User: What chemical problem does this site on the alphaproteobacterial PhnB protein pose for a 66-residue minibinder?
Target sequence: MKANTYIFFDSNCREAFAFYEKLGIGTVQDIITNKDAPPGQQYDPARADNVMHASLKIGDVLVMASDMPKDWYKKPEGYNIHLTAPNVTEAERLFAALSEGGEVQMPLEKTFWAERFGACVDRFNIPWMVSVDPAPAE
Starting binder: SSEEEKAEEAQILTSKAFVVQFFASMLLQQIEEENGGEPTEEQRQELRFYARMYERFQEDLREVLQ

Folding the sequences together gives this model.
């Protein structure tokens, strides 16, 4: 039995995945658009860049996504992608970049259980948690 | 390993084939709701597009698994 996250975007999957890769969150494995159909099978040039399927590898986790046709798109709610950053400098860099143009839900700060913790929704409507684990004792 | 890479490639291709069937199913439901099951020409073209892409991904998957 296997489970993977599948995410739907509002016409911006390519931009979102390119942004996450540029930040170093993950590596884009594959993107297939309507333009990639065999010649003569592309039915709407206005949708040539619509992402039919994309995959992003974050560590050992494979995240898959598509651009949802606009009649069916709904803003996702009630979940988060949780990033455990290796240190405070990276957590601050990632959280600032992800929250830009989006919404900060919890500012990135030290808590009683984490050296840093914050939550935001990015400009692609993807909700994130970013944390740094407490330093080991000693 | 090349076995792990091959398995991952197959997983991605399986997901590609599945999502085009999912989109086709959503479109068929929309056709039923709007037109009593009679697709417009644009909807027919979209259904043909999903069917062709499904065939492409299944062919690619067979090549990976051979």
């Amino acid at each position: 039995m296997k489970a993977n996250t599948y995410i739907f975007f509002d016409s911006n999957c390519r931009e979102a995945f390119a942004f996450y890769e540029k930040l170093g969150i993950g590596t884009v494995q594959d993107i297939i658009t309507n333009k990639d159909a065999p010649p003569g099978q592309q039915y709407d040039p206005a949708r040539a860049d619509n992402v039919m399927h994309a995959s992003l590898k974050i560590g050992d986790v494979l995240v898959m996504a598509s651009d949802m046709p606009k009649d069916w798109y709904k803003k996702p709610e009630g979940y988060n992608i949780h990033l455990t950053a290796p240190n405070v400098t990276e957590a601050e860099r990632l959280f600032a970049a992800l929250s830009e143009g989006g919404e900060v839900q919890m500012p990135l700060e030290k808590t009683f259980w984490a050296e840093r913790f914050g939550a935001c929704v990015d400009r692609f409507n993807i909700p994130w948690m970013v944390s740094v684990d407490p330093a080991p004792a000693e | 390993s090349s076995e792990e890479e091959k398995a991952e490639e197959a997983q991605i291709l399986t997901s590609k084939a599945f999502v085009v069937q999912f989109f086709a199913s959503m479109l068929l439901q929309q056709i039923e709701e709007e037109n009593g099951g009679e697709p417009t020409e644009e909807q027919r073209q979209e259904l043909r597009f999903y069917a062709r892409m499904y065939e492409r991904f299944q062919e690619d998957l067979r090549e990976v698994l051979q």

Advisor: The site mixes greasy and aromatic side chains with polar and charged ones, across strands and flanking loops. The binder's two helices must cover the former while offering partners to the latter. All structures and outcomes here are model predictions, not experimental results. Each round mutates the best binder so far, the incumbent, and is compared with it.

User: What does R48D do?

Advisor: Binder R48, in helix 2, has no lasting contact with the target. The calculation is indifferent to the mutation, so the starting design stays. Aspartate finds no partner either, which probably explains why reversing the charge matters so little.

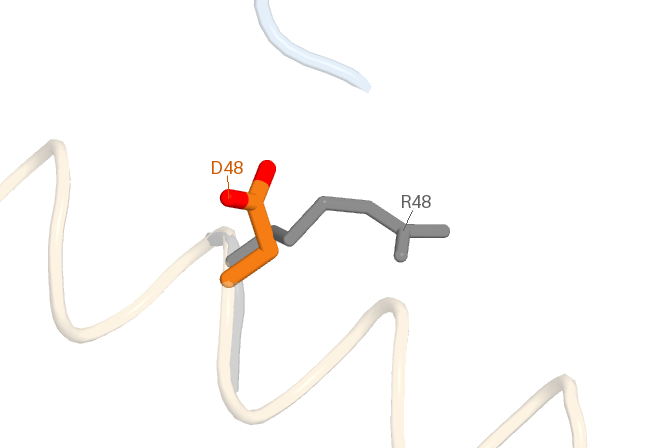
Binder R48D, with no target residue near enough to draw; close-ups show old side chains in gray, new ones in orange and target residues in blue. Dashes in these pictures mark polar contacts in a single prediction; a bond that most other predictions lack is treated as absent in the text.

User: And L27S?

Advisor: L27, in helix 1, rests against target W72. The calculation favors serine, and this becomes the incumbent. S27 only grazes W72. Binder Q30 moves its hydrogen bond from target D71 to K70, and binder E46 gains a salt bridge to K70. The benefit may come from this polar rearrangement.

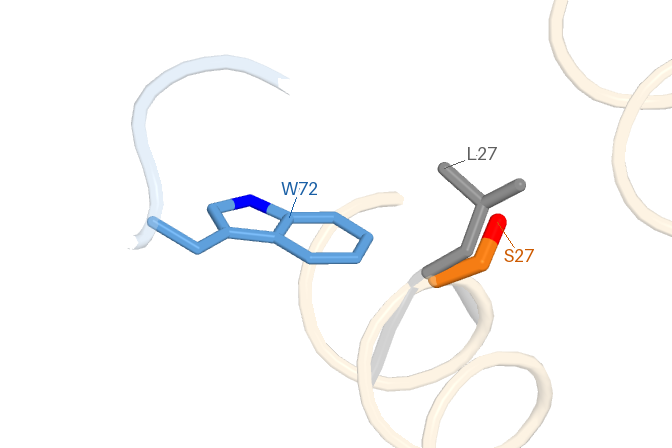
Binder L27S beside target W72.

User: How about E8W+Q11W+S15Q?

Advisor: All lie in helix 1. E8 forms a salt bridge with target K57 and touches L62. Q11 hydrogen-bonds to target N4 and meets L62 and M64, while S15 hydrogen-bonds to target H53 and touches M64. The set is strongly disfavored, leaving no reliable binding pose. Larger side chains may crowd the strands, but none can be blamed individually.

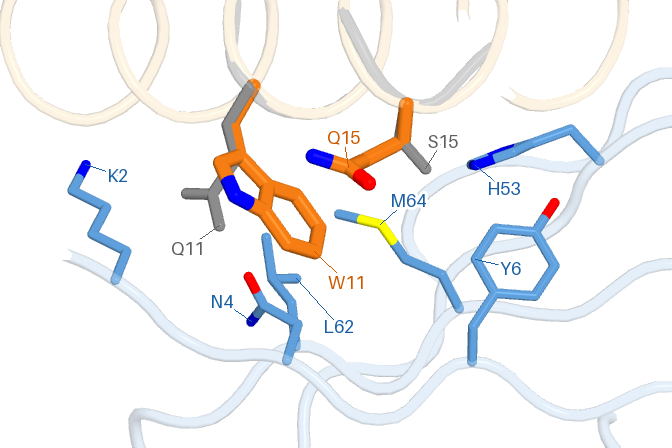
Binder Q11W+S15Q, overlaid on the incumbent's pose, near target N4, H53, L62 and M64.

User: What about Q11L+K16Q+V19S+M53W?

Advisor: Besides Q11 and its bond to target N4, this changes K16, which pairs with target D30; V19, against target Y6; and helix 2's M53, against target A37 and M52. The calculation disfavors it heavily and cannot place the binder with confidence. Lost polar partners, reduced packing and tryptophan's bulk are all possible causes.

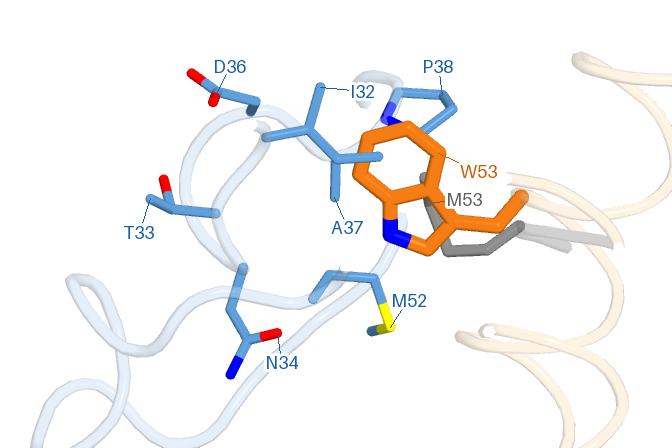
Binder M53W among target I32, A37, P38 and M52.

User: What happens with Q11K+F22Y+R56E?

Advisor: Q11 bonds to target N4, F22 leans on target F8, and R56, in helix 2, hydrogen-bonds to the backbone of target D36. This combination is sharply disfavored, and its placement is uncertain. Glutamate cannot donate arginine's hydrogen bond, and K11 might repel nearby target K2, though neither effect is isolated.

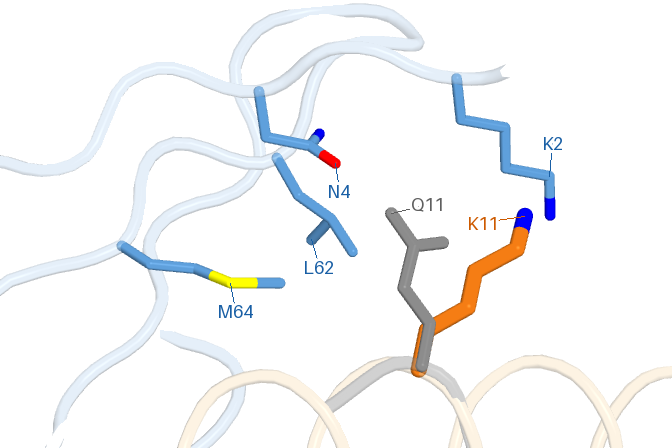
Binder Q11K, overlaid on the incumbent's pose, near target K2, N4, L62 and M64.

User: And S15G alone?

Advisor: S15 sits against target H53 and M64, hydrogen-bonding to the histidine. Glycine is disfavored by a wide margin. It only brushes target Y6, H53 and M64, and binder Q11 loses M64. Serine probably both fills a small space and satisfies H53; glycine does neither and also tends to destabilize helices.

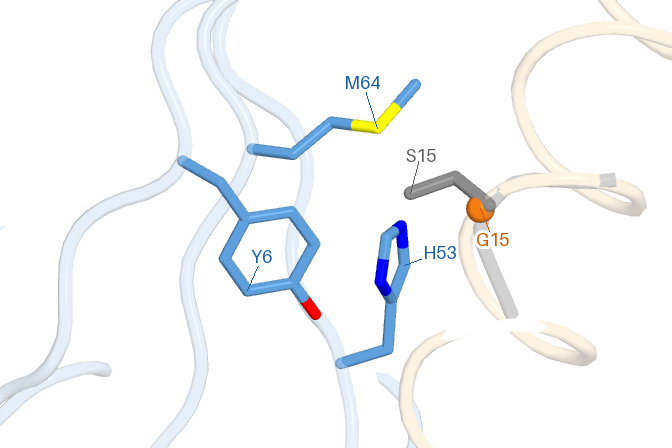
Binder S15G near target Y6, H53 and M64.

User: How does E8D+F22M+E42D fare?

Advisor: E8 contacts target K57 and L62, F22 meets target F8, and E42, in helix 2, has no regular partner. The calculation disfavors the trio. D8 and M22 keep those partners, and D42 still has none. However, binder F23 loses target F8, and binder Q30 loses target K70 and W72. Binder E4 pairs with K57 but approaches the like-charged target D60. Looser aromatic packing may contribute.

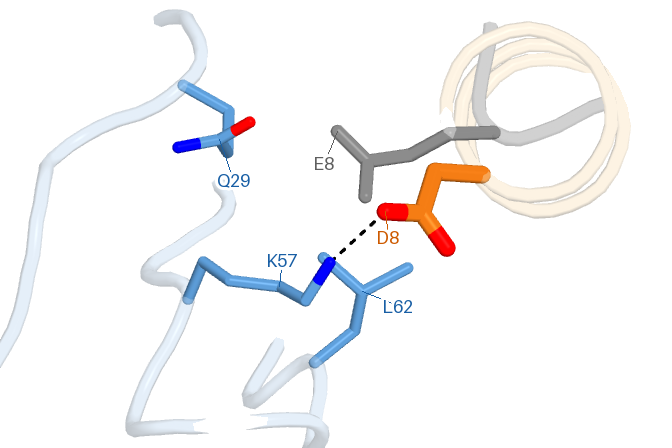
Binder E8D near target Q29, K57 and L62.

User: What about S15T+K16H+E46Y?

Advisor: S15 and K16 both touch target H53, and K16 pairs with target D30. E46, in helix 2, hydrogen-bonds to target Y43 and pairs with K70. The variant is strongly disfavored, with no dependable pose. Threonine adds a branch, while mostly neutral histidine and tyrosine are poor salt-bridge partners. Any of these could matter.

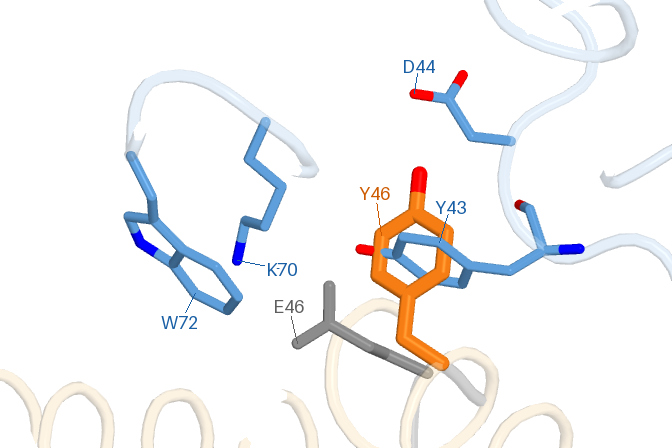
Binder E46Y, overlaid on the incumbent's pose, near target Y43, D44, K70 and W72.

User: What does I12S do?

Advisor: I12, in helix 1, lies against target S55. The calculation heavily disfavors serine. It gains a hydrogen bond to target D30, but the binder's E8 salt bridge, Q11 contact with target L62 and S15 hydrogen bond all disappear. Isoleucine's nonpolar bulk seems to seat the helix so that its neighbors reach their partners.

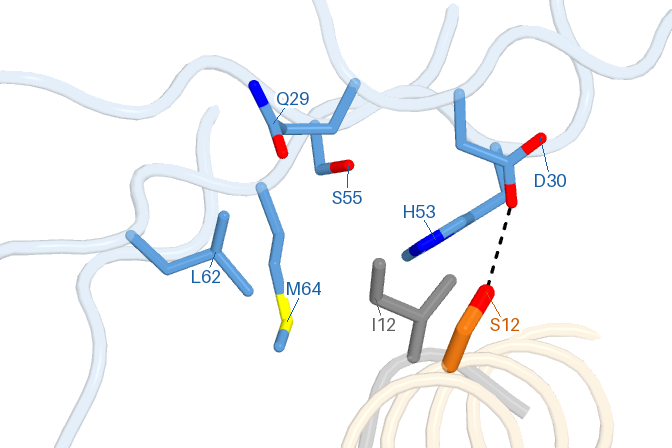
Binder I12S near target D30, H53, S55 and L62.

User: And F22L?

Advisor: Binder F22 presses its ring against target F8. Leucine is disfavored. It scarcely reaches F8, and binder Q30 again loses target K70 and W72, although binder Q29 picks up W72. The broad ring likely covers F8 better than an aliphatic chain, consistent with the earlier set containing methionine.

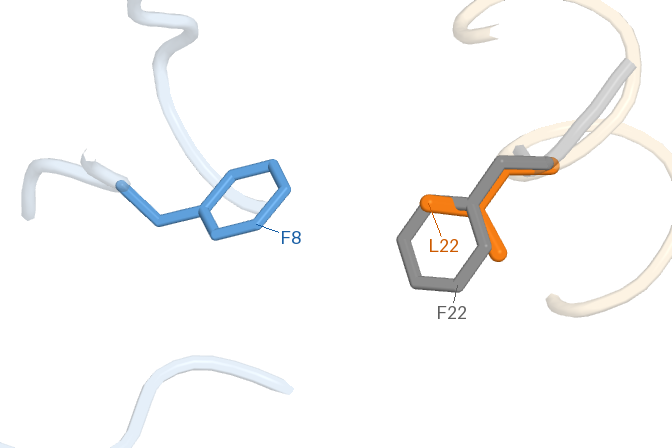
Binder F22L beside target F8.

User: What comes of K16N?

Advisor: K16 lies along target H53 and forms a salt bridge with target D30. Asparagine is strongly disfavored by the calculation. It still touches H53 and even hydrogen-bonds to it, but the salt bridge is gone. A short, neutral amide apparently cannot replace lysine's reach and charge.

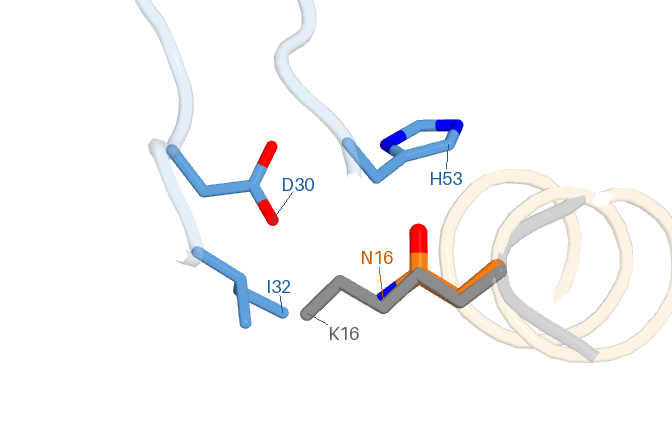
Binder K16N near target D30, I32 and H53.

User: How about Y50F?

Advisor: Y50, in helix 2, makes only glancing contact with target P69. Removing its hydroxyl is disfavored. Phenylalanine skims target Y43 and P69, and these contacts do not explain the result.

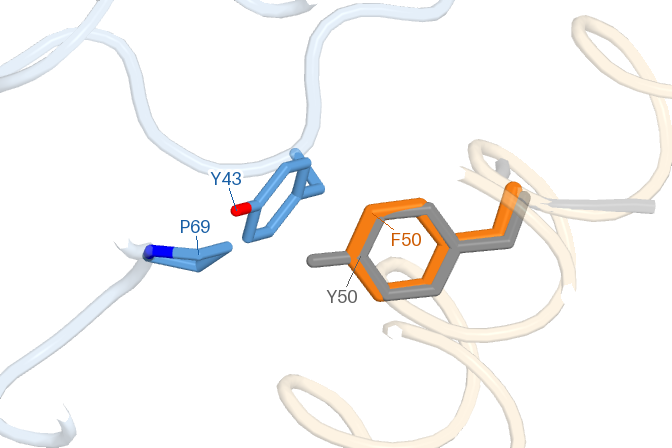
Binder Y50F near target Y43 and P69.

User: What happens with E8L+Q11E+E42A+M53F?

Advisor: E8 pairs with target K57, Q11 bonds to target N4, E42 has no partner, and M53 touches target A37 and M52. The calculation favors this set, making it the incumbent. L8 gives up the salt bridge but keeps target L62. E11 retains the N4 bond and adds a salt bridge to target K2, while A42 remains free. F53 spreads across target I32, D36, A37, P38 and M52. The new charge pair and wider ring coverage are plausible contributors, but their shares are unknown.

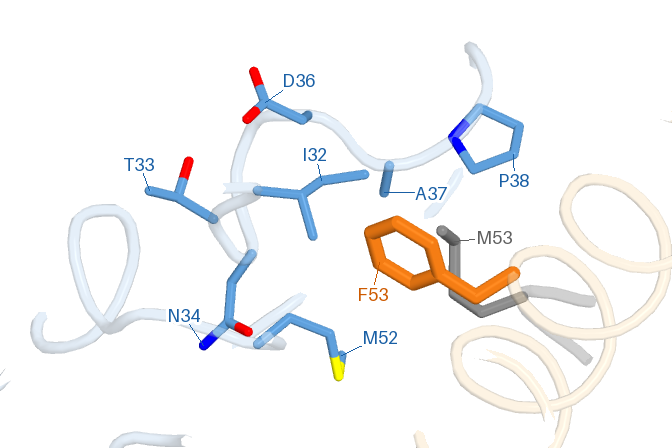
Binder M53F among target I32, D36, A37, P38 and M52.

User: And F57W?

Advisor: Binder F57, in helix 2, touches target I32. Tryptophan is disfavored by the calculation. It keeps I32 and adds target M52, while binder Q30 and E46 lose their bonds to target K70. The larger ring may shift the binder, but the contacts give no clear cause.

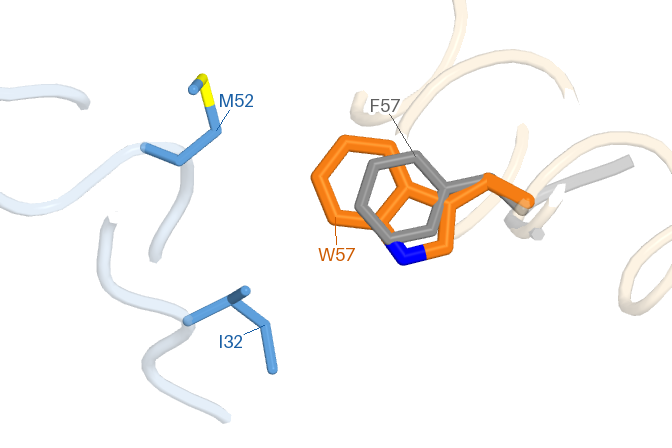
Binder F57W near target I32 and M52.

User: What about R48D+F49L+R52A?

Advisor: All are in helix 2. R48 now grazes target Q41, F49 contacts target N34, A37, Y43 and M52, and R52 lies against target P38 and Q41. This combination is favored and becomes the incumbent. D48 still grazes Q41, L49 keeps all but A37, and A52 retains both partners. Binder I12, K16 and F23 gain target Q29, I32 and M68, respectively, although the bonds to target K70 are lost. Smaller side chains may let the binder settle better, but no single mutation earns the credit.

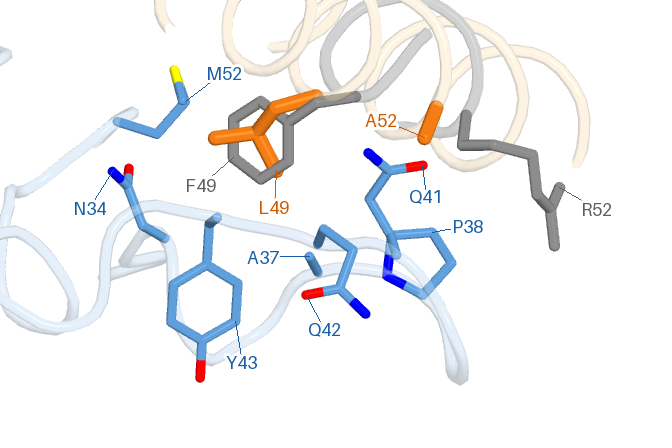
Binder F49L+R52A near target N34, P38, Q41, Y43 and M52.

User: How does K16R+E38R+L49F+R56M fare?

Advisor: K16 pairs with target D30, and E38, in the binder's loop, has no steady partner. L49 meets target N34, Y43 and M52, while R56 touches target P38 and bonds to the D36 backbone. The calculation neither favors nor disfavors the set, so the incumbent stays. R16 preserves the salt bridge, R38 stays free, F49 regains target A37, and M56 keeps P38 without the hydrogen bond. Arginine seems workable at 16, though gains and losses could be canceling.

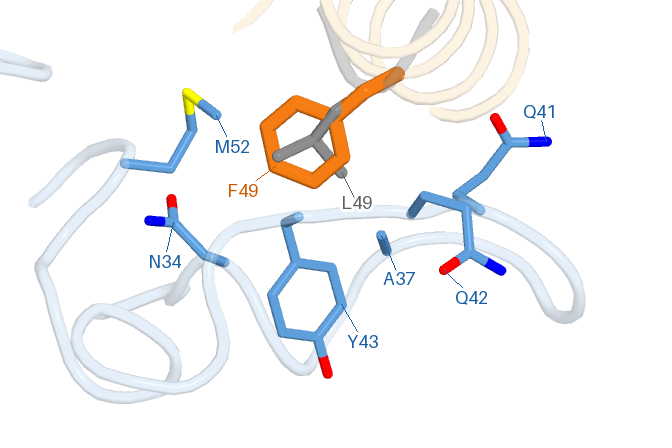
Binder L49F near target N34, A37, Y43 and M52.

User: And K16M+S27D+E46D+L49I?

Advisor: K16 pairs with target D30, S27 grazes target W72, E46 now pairs with target R47, and L49 meets target N34, Y43 and M52. The calculation disfavors these mutations together. M16 touches target D30, I32 and H53 but cannot form a salt bridge. D27 and D46 both pair with target K70, and I49 trades N34 and M52 for target A37 and Q41. Losing the charge at 16 is a plausible cause, given K16N, but is not isolated here.

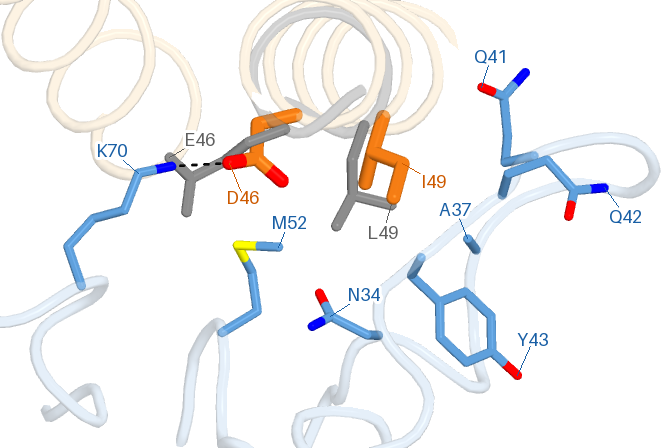
Binder L49I+E46D near target N34, Q41, Y43, M52 and K70.

User: Which design comes out best?

Advisor: The incumbent carrying E8L+Q11E+L27S+E42A+R48D+F49L+R52A+M53F is strongly favored over the start, with a confidently predicted interface.
Final sequence: SSEEEKALEAEILTSKAFVVQFFASMSLQQIEEENGGEPTEAQRQELDLYAAFYERFQEDLREVLQ

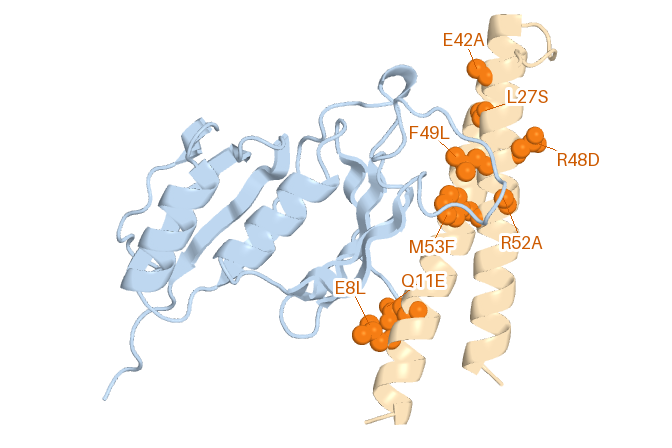
The final complex, with the target pale blue, the binder pale orange and side chains that differ from the start as orange spheres.

User: What does this target want from a binder?

Advisor: On helix 1, the predictions favor nonpolar bulk at 12, serine at 15 for target H53, a long positive side chain at 16 for target D30, and phenylalanine at 22 against target F8. Single mutations support each. Serine is preferred to leucine at 27. Binder V19, V20, F23 and M26 extend the nonpolar face across target Y6, M52, F8 and W72, though none is tested alone.

On helix 2, the predictions prefer tyrosine to phenylalanine at 50, and phenylalanine to tryptophan at 57. Other choices are supported only in combination: leucine at 8 against target L62, glutamate at 11 for target K2 and N4, leucine at 49, alanine at 52, and phenylalanine at 53 over target I32, M52 and the loop around A37.

The predictions argue against stripping down 12 or 15, neutralizing 16, removing the ring at 22, or enlarging 8, 11 and 15 together. A new hydrogen bond does not rescue I12S or K16N, so keeping the existing packing and the salt bridge to target D30 appears to matter more for predicted binding.